The target is the anti-sigma factor antagonist from an Acidobacteriota bacterium.

Target sequence: MTIRQDKHGRAIVLHLAGPLGVGRSVRHLRAAVGRALARGGRGLVLDLSGVGYLDAAGIGALISCHRRALRVSQRIVLTGLRRHVRDVLGVTRLAGQLGEAADEEQAVRVLDQYAARRDLPPHIATLSCA

Starting binder sequence: MDEKKAKKVFKLARKDKKKTGDLEFVFKNFGELQVKNGIPMKDRTEVFMRYFRENVKQEDLISHLQ

The two are predicted to dock like this:
């Protein structure tokens, strides 16, 4: 599996190509996501259009990356889901939980929506505790 | 698909889930268990999907992703 990084607007985009499953692909994804999250911002887009295979280890890696993003107040949005990957994520219902968009442009808009929600609720909730 | 190998992986994965309660670990280790128990690559996704449908509640997964 290879990973290419570029930008679309303010977002980092990671383009994955090859199988995402047990072995080196999981380590490569985790490393690339770690570097992207360390740059800060609202989050990143994972373009899975080059990914034709996803197994249990790959799903575990996506969950790990999602949770890492949340810990630094960022989000990850998936795009380019091919039929096999879409079927797997559909059965597990993970696409809705991780975030999904039809293309990179929509994915950036989804990241902006997550960031807008993040910026309001904690401050409002704190004021209502008294 | 080799049902005996799949059943062995299911048993080990249920033990992992009971011991840890950590779905991220269970799914990652499921992949390793499939390799160790000789499940061919072409079958691994289907074997996992069967495990998921039988052993993972959606409310537990959703809470794990919050």

All structures and binding effects here are computed predictions that still await testing by experiment.

The first variant has threonine in place of the binder's Ile62 and scores about level with the starting design, which remains the baseline. In helix 4, isoleucine rests against the target's Gln97, whereas threonine hydrogen-bonds to it. The polar and nonpolar contacts appear to be of similar value here.

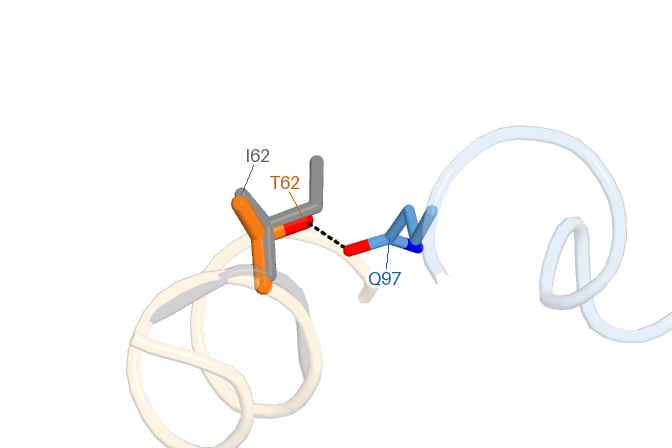
Threonine in place of Ile62 beside the target's Gln97, with the old side chain gray, the new one orange and the target blue. Dashes in these pictures mark polar contacts in a single prediction; the text counts only contacts that most of the models share.

The next variant combines tyrosine in place of Glu32, leucine in place of Phe48, glutamine in place of Arg53 and phenylalanine in place of Leu65. The predicted effect is negative. In helix 3, the smaller Leu48 keeps the target's Ala56 but no longer reaches its Ile59. In helix 4, Phe65 gains the target's Leu94 and Leu98 while losing the packing and backbone hydrogen bond with its His66. Either loss could matter, but the edits are not tested separately.

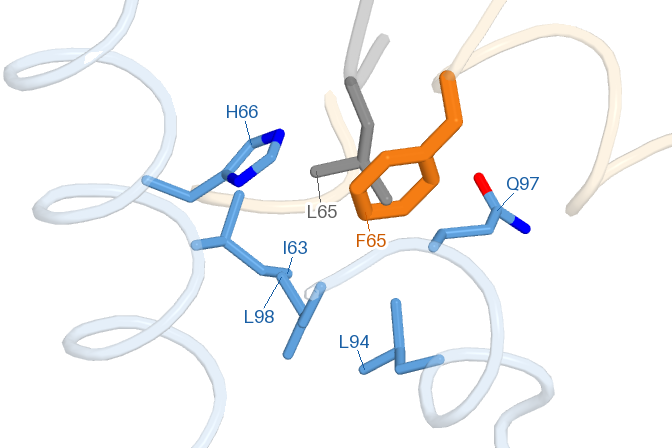
Phenylalanine in place of Leu65, with the target's Ile63, His66, Leu94, Gln97 and Leu98.

With leucine in place of Phe27, lysine in place of Glu32, glutamate in place of Arg53 and valine in place of Ile62, the binder scores far below the baseline. Its Phe27, in helix 2, lies against the target's Ile59 and Ile63, a hydrophobic patch that leucine only grazes. Val62 likewise makes only faint contact with the target's Gln97. Looser packing is a plausible cause.

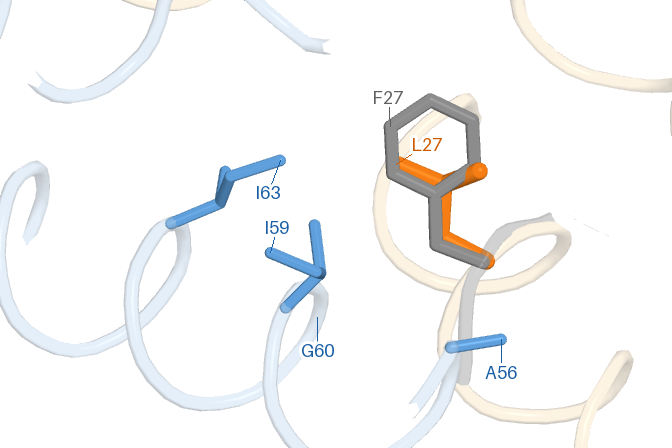
Leucine in place of Phe27, with the target's Ala56, Ile59, Gly60 and Ile63.

Aspartate in place of Glu24, histidine in place of Phe30, asparagine in place of Arg53 and alanine in place of Leu65 are together expected to reduce affinity sharply. The original residues all engage the target, with Glu24 hydrogen-bonding to the target's Ser64 and forming a salt bridge with its Arg67. The variant cannot be placed reliably on the target, so its new contacts are unknown.

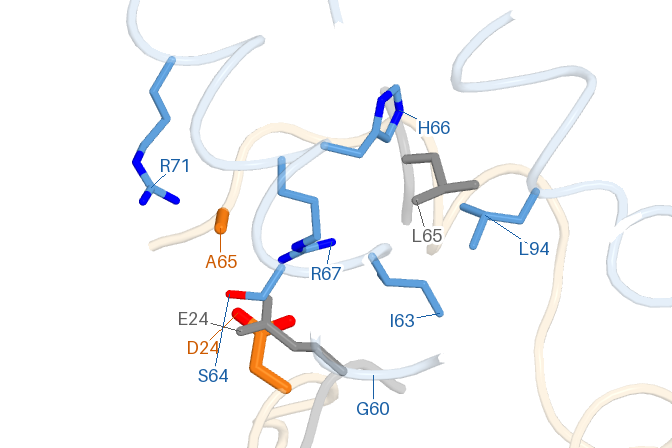
Aspartate in place of Glu24 and alanine in place of Leu65, with target residues including Ser64, His66 and Arg67.

A single edit in helix 2, tyrosine in place of Phe30, has a strongly negative predicted effect. Both rings sit against the target's Ala56, so the contacts do not explain the drop. The added hydroxyl may be poorly accommodated in a nonpolar setting.

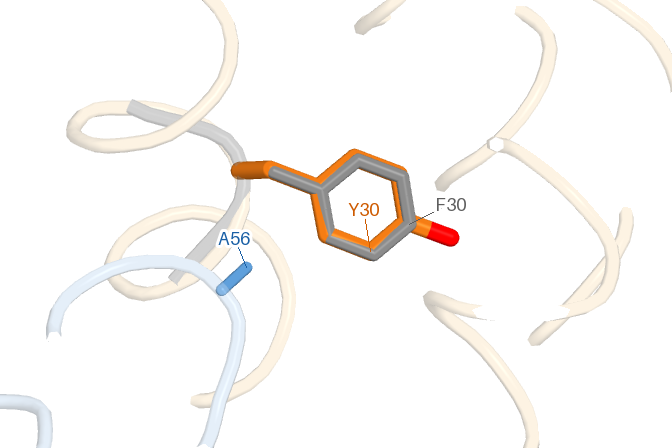
Tyrosine in place of Phe30, beside the target's Ala56.

A variant carrying leucine in place of Gln34, threonine in place of Val35, glutamine in place of Arg44 and valine in place of Gln66 scores far below the baseline. The more polar Thr35, in helix 2, gives up valine's contact with the target's Val22. Neither new hydrophobic residue compensates: Leu34 has no stable partner, and the terminal Val66 only brushes the target's Leu70, as glutamine does. Helix 3 also loses packing against the target's Tyr53 and Val88, suggesting a wider disturbance.

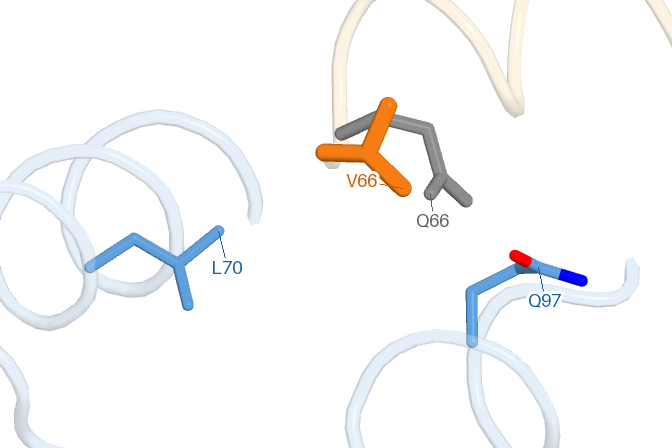
Valine in place of Gln66, with the target's Leu70 and Gln97.

For tyrosine in place of Gly31, glutamate in place of Gln58, valine in place of Ile62 and asparagine in place of Gln66, the predicted effect is strongly negative. Despite its bulk, Tyr31 in helix 2 only skims the target around Ala56, while Glu58 retains contact with the target's Arg93. The binder's Val35 and Met41 come away from the target's Val22 and Tyr53, respectively. The large ring may displace this part of the binder, though its effect is not isolated.

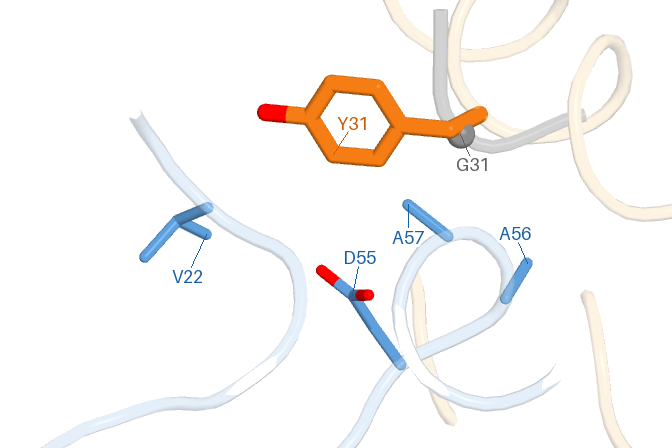
Tyrosine in place of Gly31, with the target's Val22, Asp55, Ala56 and Ala57.

Another variant has methionine in place of Phe10, serine in place of Lys28, arginine in place of Met41 and phenylalanine in place of His64. It scores below the baseline. Ser28 removes a positive charge near the target's Arg30, and Arg41 adds contact with the target's Pro19. Phe64 still lies against the target's Arg67 but hydrogen-bonds to it through the backbone. These contacts offer no clear explanation. Position 10, in helix 1, has no lasting target contact and could instead affect the binder's own fold.

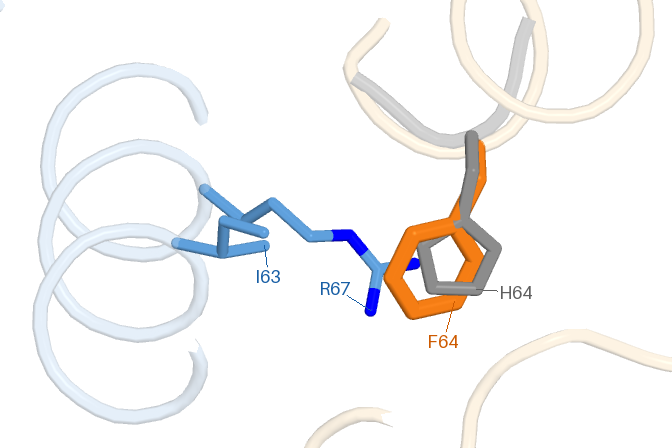
Phenylalanine in place of His64, with the target's Ile63 and Arg67.

Placing leucine in place of both Phe27 and Phe52, alanine in place of Met49 and phenylalanine in place of Leu65 is expected to reduce affinity greatly. The smaller side chains give up firm contact with the target: position 27 with its Ile59 and Ile63, position 49 with its Val88 and Val91, and position 52 with its Thr92. Phe65 adds the target's Leu94 but loses the backbone hydrogen bond to its His66. The variant probably leaves too much nonpolar surface uncovered.

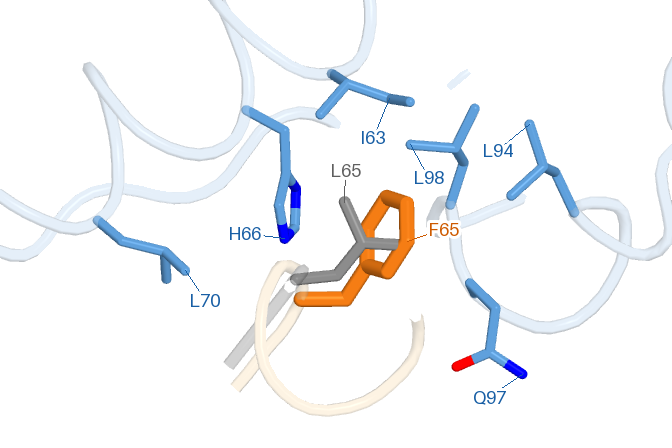
Phenylalanine in place of Leu65, with target residues including Ile63, His66, Leu94 and Gln97.

On its own, lysine in place of Arg44 in helix 3 scores far below the baseline. The charge is unchanged, and both side chains touch the target's Tyr53 only lightly, with lysine also grazing its Asp55. Elsewhere, the binder's Phe27 loses the target's Ile59, and the binder's Thr45 loses the target's Val88. Arginine may help hold the binder in shape, since its direct contacts do not account for so large an effect.

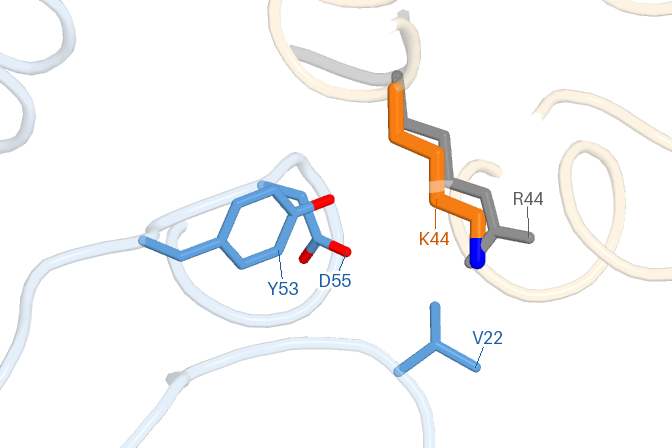
Lysine in place of Arg44, with the target's Val22, Tyr53 and Asp55.

The next edits are proline in place of Glu24, isoleucine in place of Gly31, and glutamine in place of both Arg44 and His64. Their predicted effect is negative. Pro24 nestles against the target's Gly60, Ile63 and Arg67 but cannot reproduce glutamate's hydrogen bond or salt bridge. Ile31 meets the target's Asp55 and Ala56, while the binder's Phe30, Val35 and Met41 lose their packing. The new contacts apparently fall short of replacing the old.

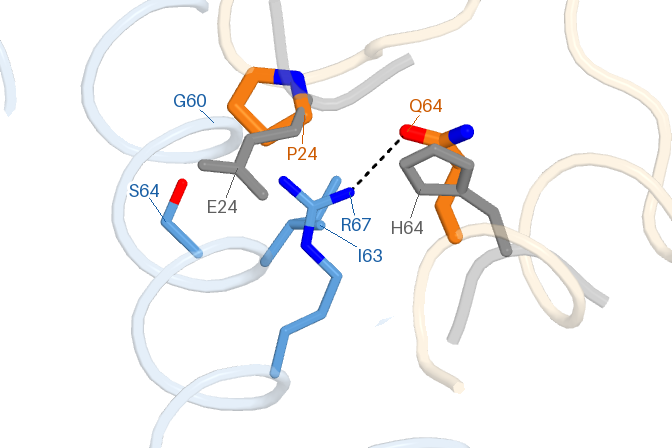
Proline in place of Glu24 and glutamine in place of His64, with the target's Gly60, Ile63, Ser64 and Arg67.

With leucine in place of both Glu32 and Met49, isoleucine in place of Arg44 and threonine in place of Ile62, the design scores far below the baseline. Leu49 preserves methionine's contacts with the target's Val88 and Val91, but the binder's Thr45 no longer presses against the target's His84 and Val88. This echoes the Lys44 variant, making the removal of Arg44 a possible contributor.

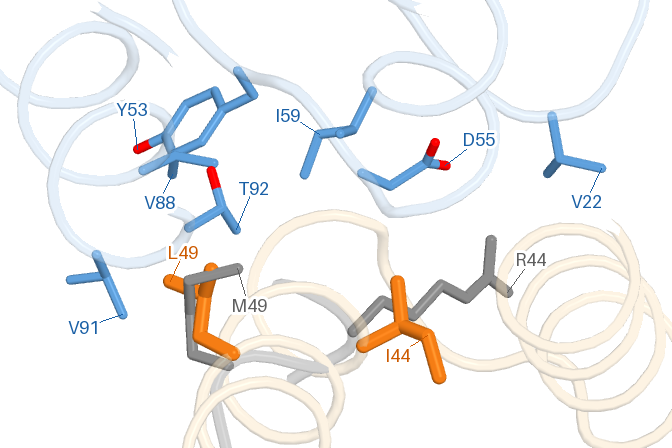
Leucine in place of Met49 and isoleucine in place of Arg44, with target residues including Tyr53, Asp55, Val88 and Val91.

Serine in place of Lys28, now tested alone, is expected to enhance affinity. In helix 2, lysine holds a positive charge close to the target's Arg30, whereas the small, neutral serine hydrogen-bonds to that arginine. The binder's Glu32 also settles against the target's Val22, although the binder's His64 loses its packing and hydrogen bond with the target's Arg67. Exchanging repulsion for a hydrogen bond probably explains the gain, which the accompanying edits presumably mask in the earlier Ser28 variant. This design becomes the baseline.

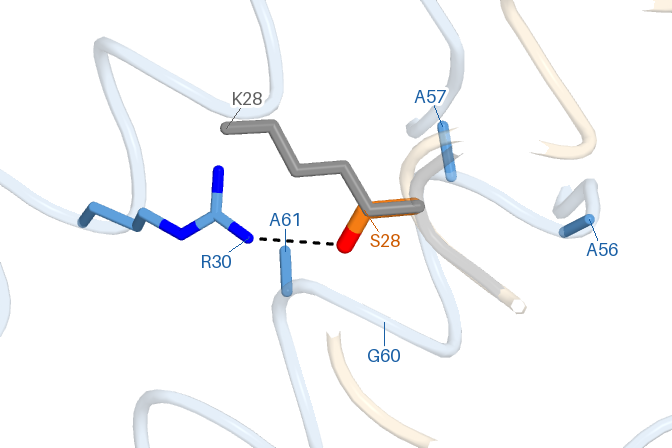
Serine in place of Lys28, with the target's Arg30, Ala56, Ala57, Gly60 and Ala61.

On the new baseline, leucine in place of Glu24 has a strongly negative predicted effect. Leucine fits against the target's Ile63, Ser64 and Arg67 but forms neither the hydrogen bond to the serine nor the salt bridge to the arginine. The binder's loop residue Asp22 also loses its salt bridge to that arginine, and the bond from Ser28 to the target's Arg30 disappears. Nonpolar contact seems a poor substitute for this polar network.

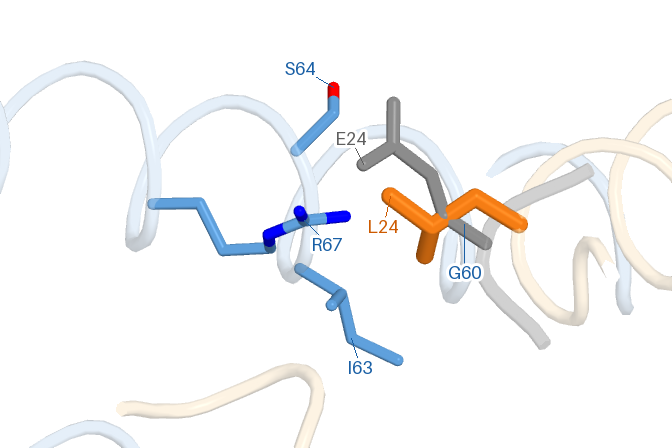
Leucine in place of Glu24, with the target's Gly60, Ile63, Ser64 and Arg67.

A variant with glutamine in place of Glu24, aspartate in place of Ser28, histidine in place of Thr45 and leucine in place of Phe48 scores far below the baseline. Asp28 forms a salt bridge with the target's Arg30, and His45 keeps the hydrogen bond to the backbone of the target's Leu54. However, binder positions 22 and 24 no longer pair with the target's Arg67, and Leu48 again misses the target's Ile59. These losses may outweigh the new charge pair.

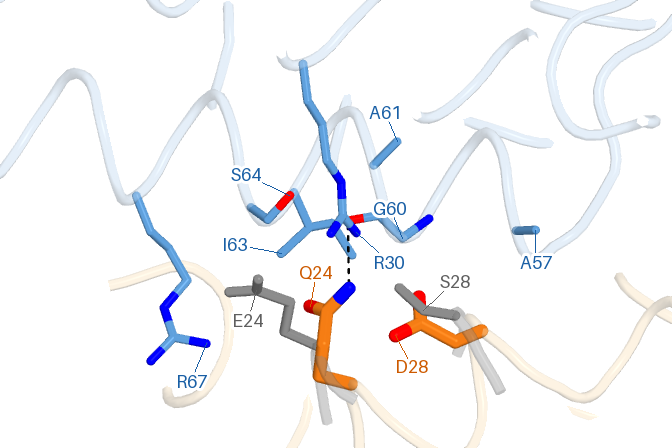
Glutamine in place of Glu24 and aspartate in place of Ser28, with target residues including Arg30, Gly60, Ser64 and Arg67.

A variant with lysine in place of Met41, serine in place of Thr45, tyrosine in place of Phe52 and threonine in place of Ile62 scores above the baseline. In helix 3, Lys41 maintains contact with the target's Tyr53. Ser45 keeps the bond to the target's Leu54 backbone and trades packing against its His84 and Val88 for a hydrogen bond to that histidine. Tyr52 covers the target's Val91 as well as its Thr92. In helix 4, Thr62 hydrogen-bonds to the target's Gln97, and the unedited Gln58 gains a bond to the backbone of the target's Thr92. The added hydrogen bonds may underlie the improvement, but no single edit can be credited. All four are carried forward with Ser28 as the baseline.

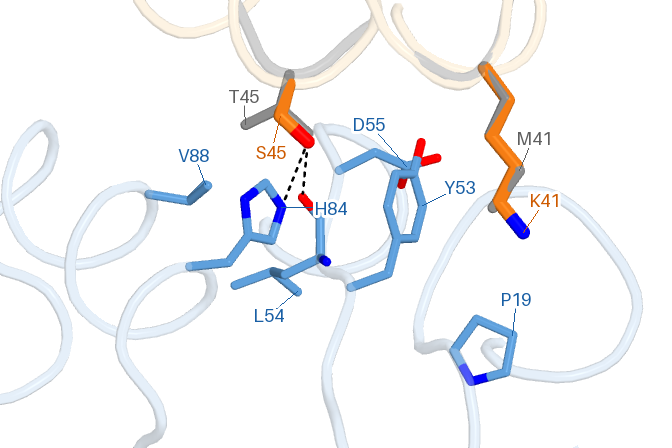
Serine in place of Thr45 and lysine in place of Met41, with target residues including Tyr53, Leu54, His84 and Val88.

Together, isoleucine in place of Glu32, glutamate in place of Val35, glycine in place of Ser45 and asparagine in place of Gln58 are expected to reduce affinity greatly. Positions 32 and 35 both lose their hold on the target's Val22. Gly45 has no hydroxyl to bond with the target's Leu54 and His84, and the shorter Asn58 loses the bond to the target's Thr92 backbone. Every edit weakens a contact, so the cost may be shared.

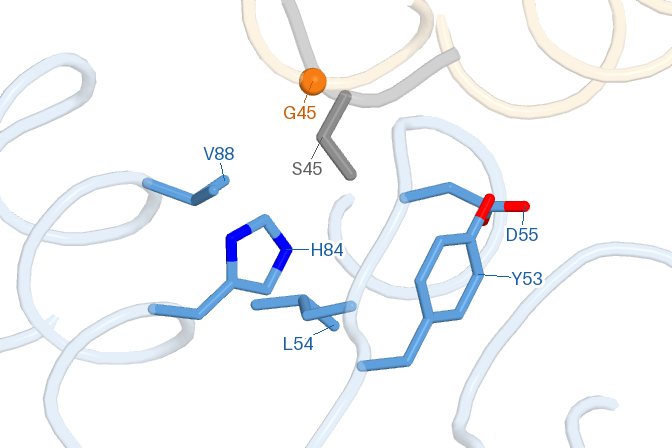
Glycine in place of Ser45, with the target's Tyr53, Leu54, Asp55, His84 and Val88.

For methionine in place of Phe27 alone, the predicted effect is strongly negative. Methionine retains the target's Ile59 but not its Ile63, and the binder's Gln58 loses its bond to the target's Thr92. Taken with the Leu27 variants, this suggests that hydrophobicity is not enough and that a broad, rigid ring is better at spanning both isoleucines.

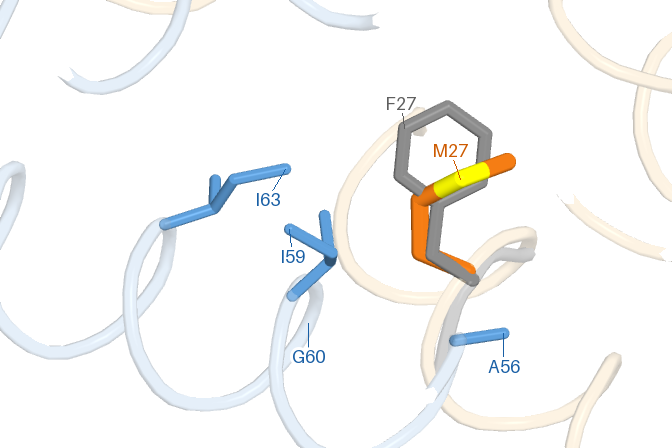
Methionine in place of Phe27, with the target's Ala56, Ile59, Gly60 and Ile63.

With tyrosine in place of Gln58 in helix 4, the binder scores far below the baseline. Tyrosine stays against the target's Arg93 and hydrogen-bonds to its Gln97, but gives up the bond to its Thr92 backbone. Glutamine's length and amide group may suit that backbone site in a way the bulkier ring cannot match.

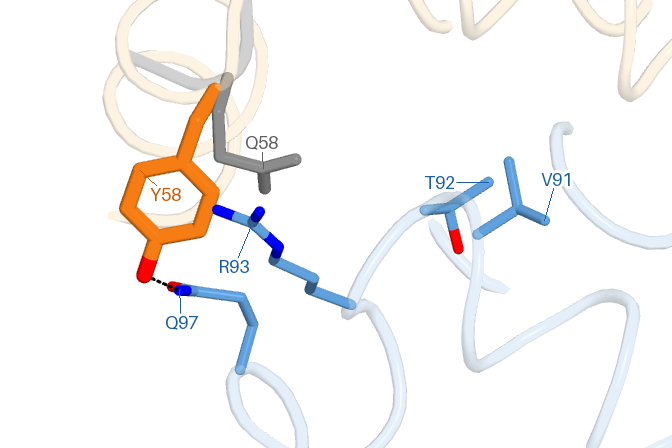
Tyrosine in place of Gln58, with the target's Val91, Thr92, Arg93 and Gln97.

The best design overall carries serine in place of Lys28, lysine in place of Met41, serine in place of Thr45, tyrosine in place of Phe52 and threonine in place of Ile62. It scores far above the starting design, and its interface is predicted with confidence.

Final binder sequence: MDEKKAKKVFKLARKDKKKTGDLEFVFSNFGELQVKNGIPKKDRSEVFMRYYRENVKQEDLTSHLQ

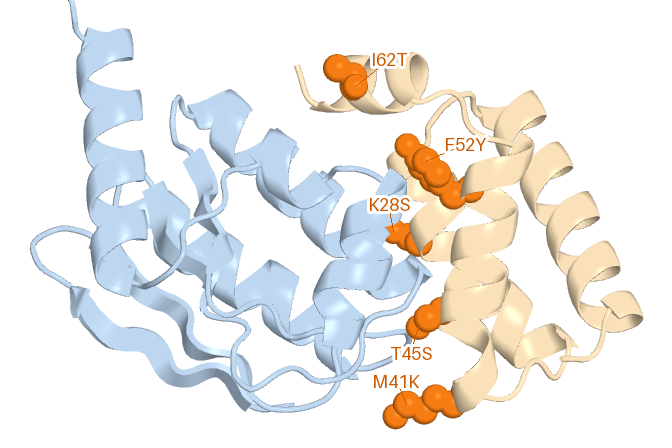
The final complex, with the target pale blue, the binder pale orange and the side chains that differ from the start as orange spheres.

Against this target, the predictions favor a binder that covers the nonpolar surface with large side chains. Binder Phe27, Phe30 and Phe48 cover the target's Ala56, Ile59 and Ile63, while binder Met49 and Tyr52 cover its Val88, Val91 and Thr92. Further out, binder Val35 meets the target's Val22, Lys41 meets the target's Tyr53, and Leu65 meets the target's Ile63, His66 and Leu94. Single edits support phenylalanine at positions 27 and 30, whereas the evidence for the others comes from combined edits.

The predictions also favor well-matched polar groups around that surface: acidic residues at binder positions 22 and 24 for the target's Arg67, and a small, neutral hydrogen-bonding residue at 28 for the target's Arg30. The best design also offers a hydroxyl at 45 to the target's Leu54 backbone and His84, and glutamine at 58 to the target's Thr92 backbone. Position 62 accepts isoleucine or threonine, and the binder's Arg44 is best kept despite its slight direct contact. The predictions disfavor a positive charge beside the target's Arg30, a nonpolar residue at 24, smaller or more flexible replacements for the ring at 27, and tyrosine at 30 or 58.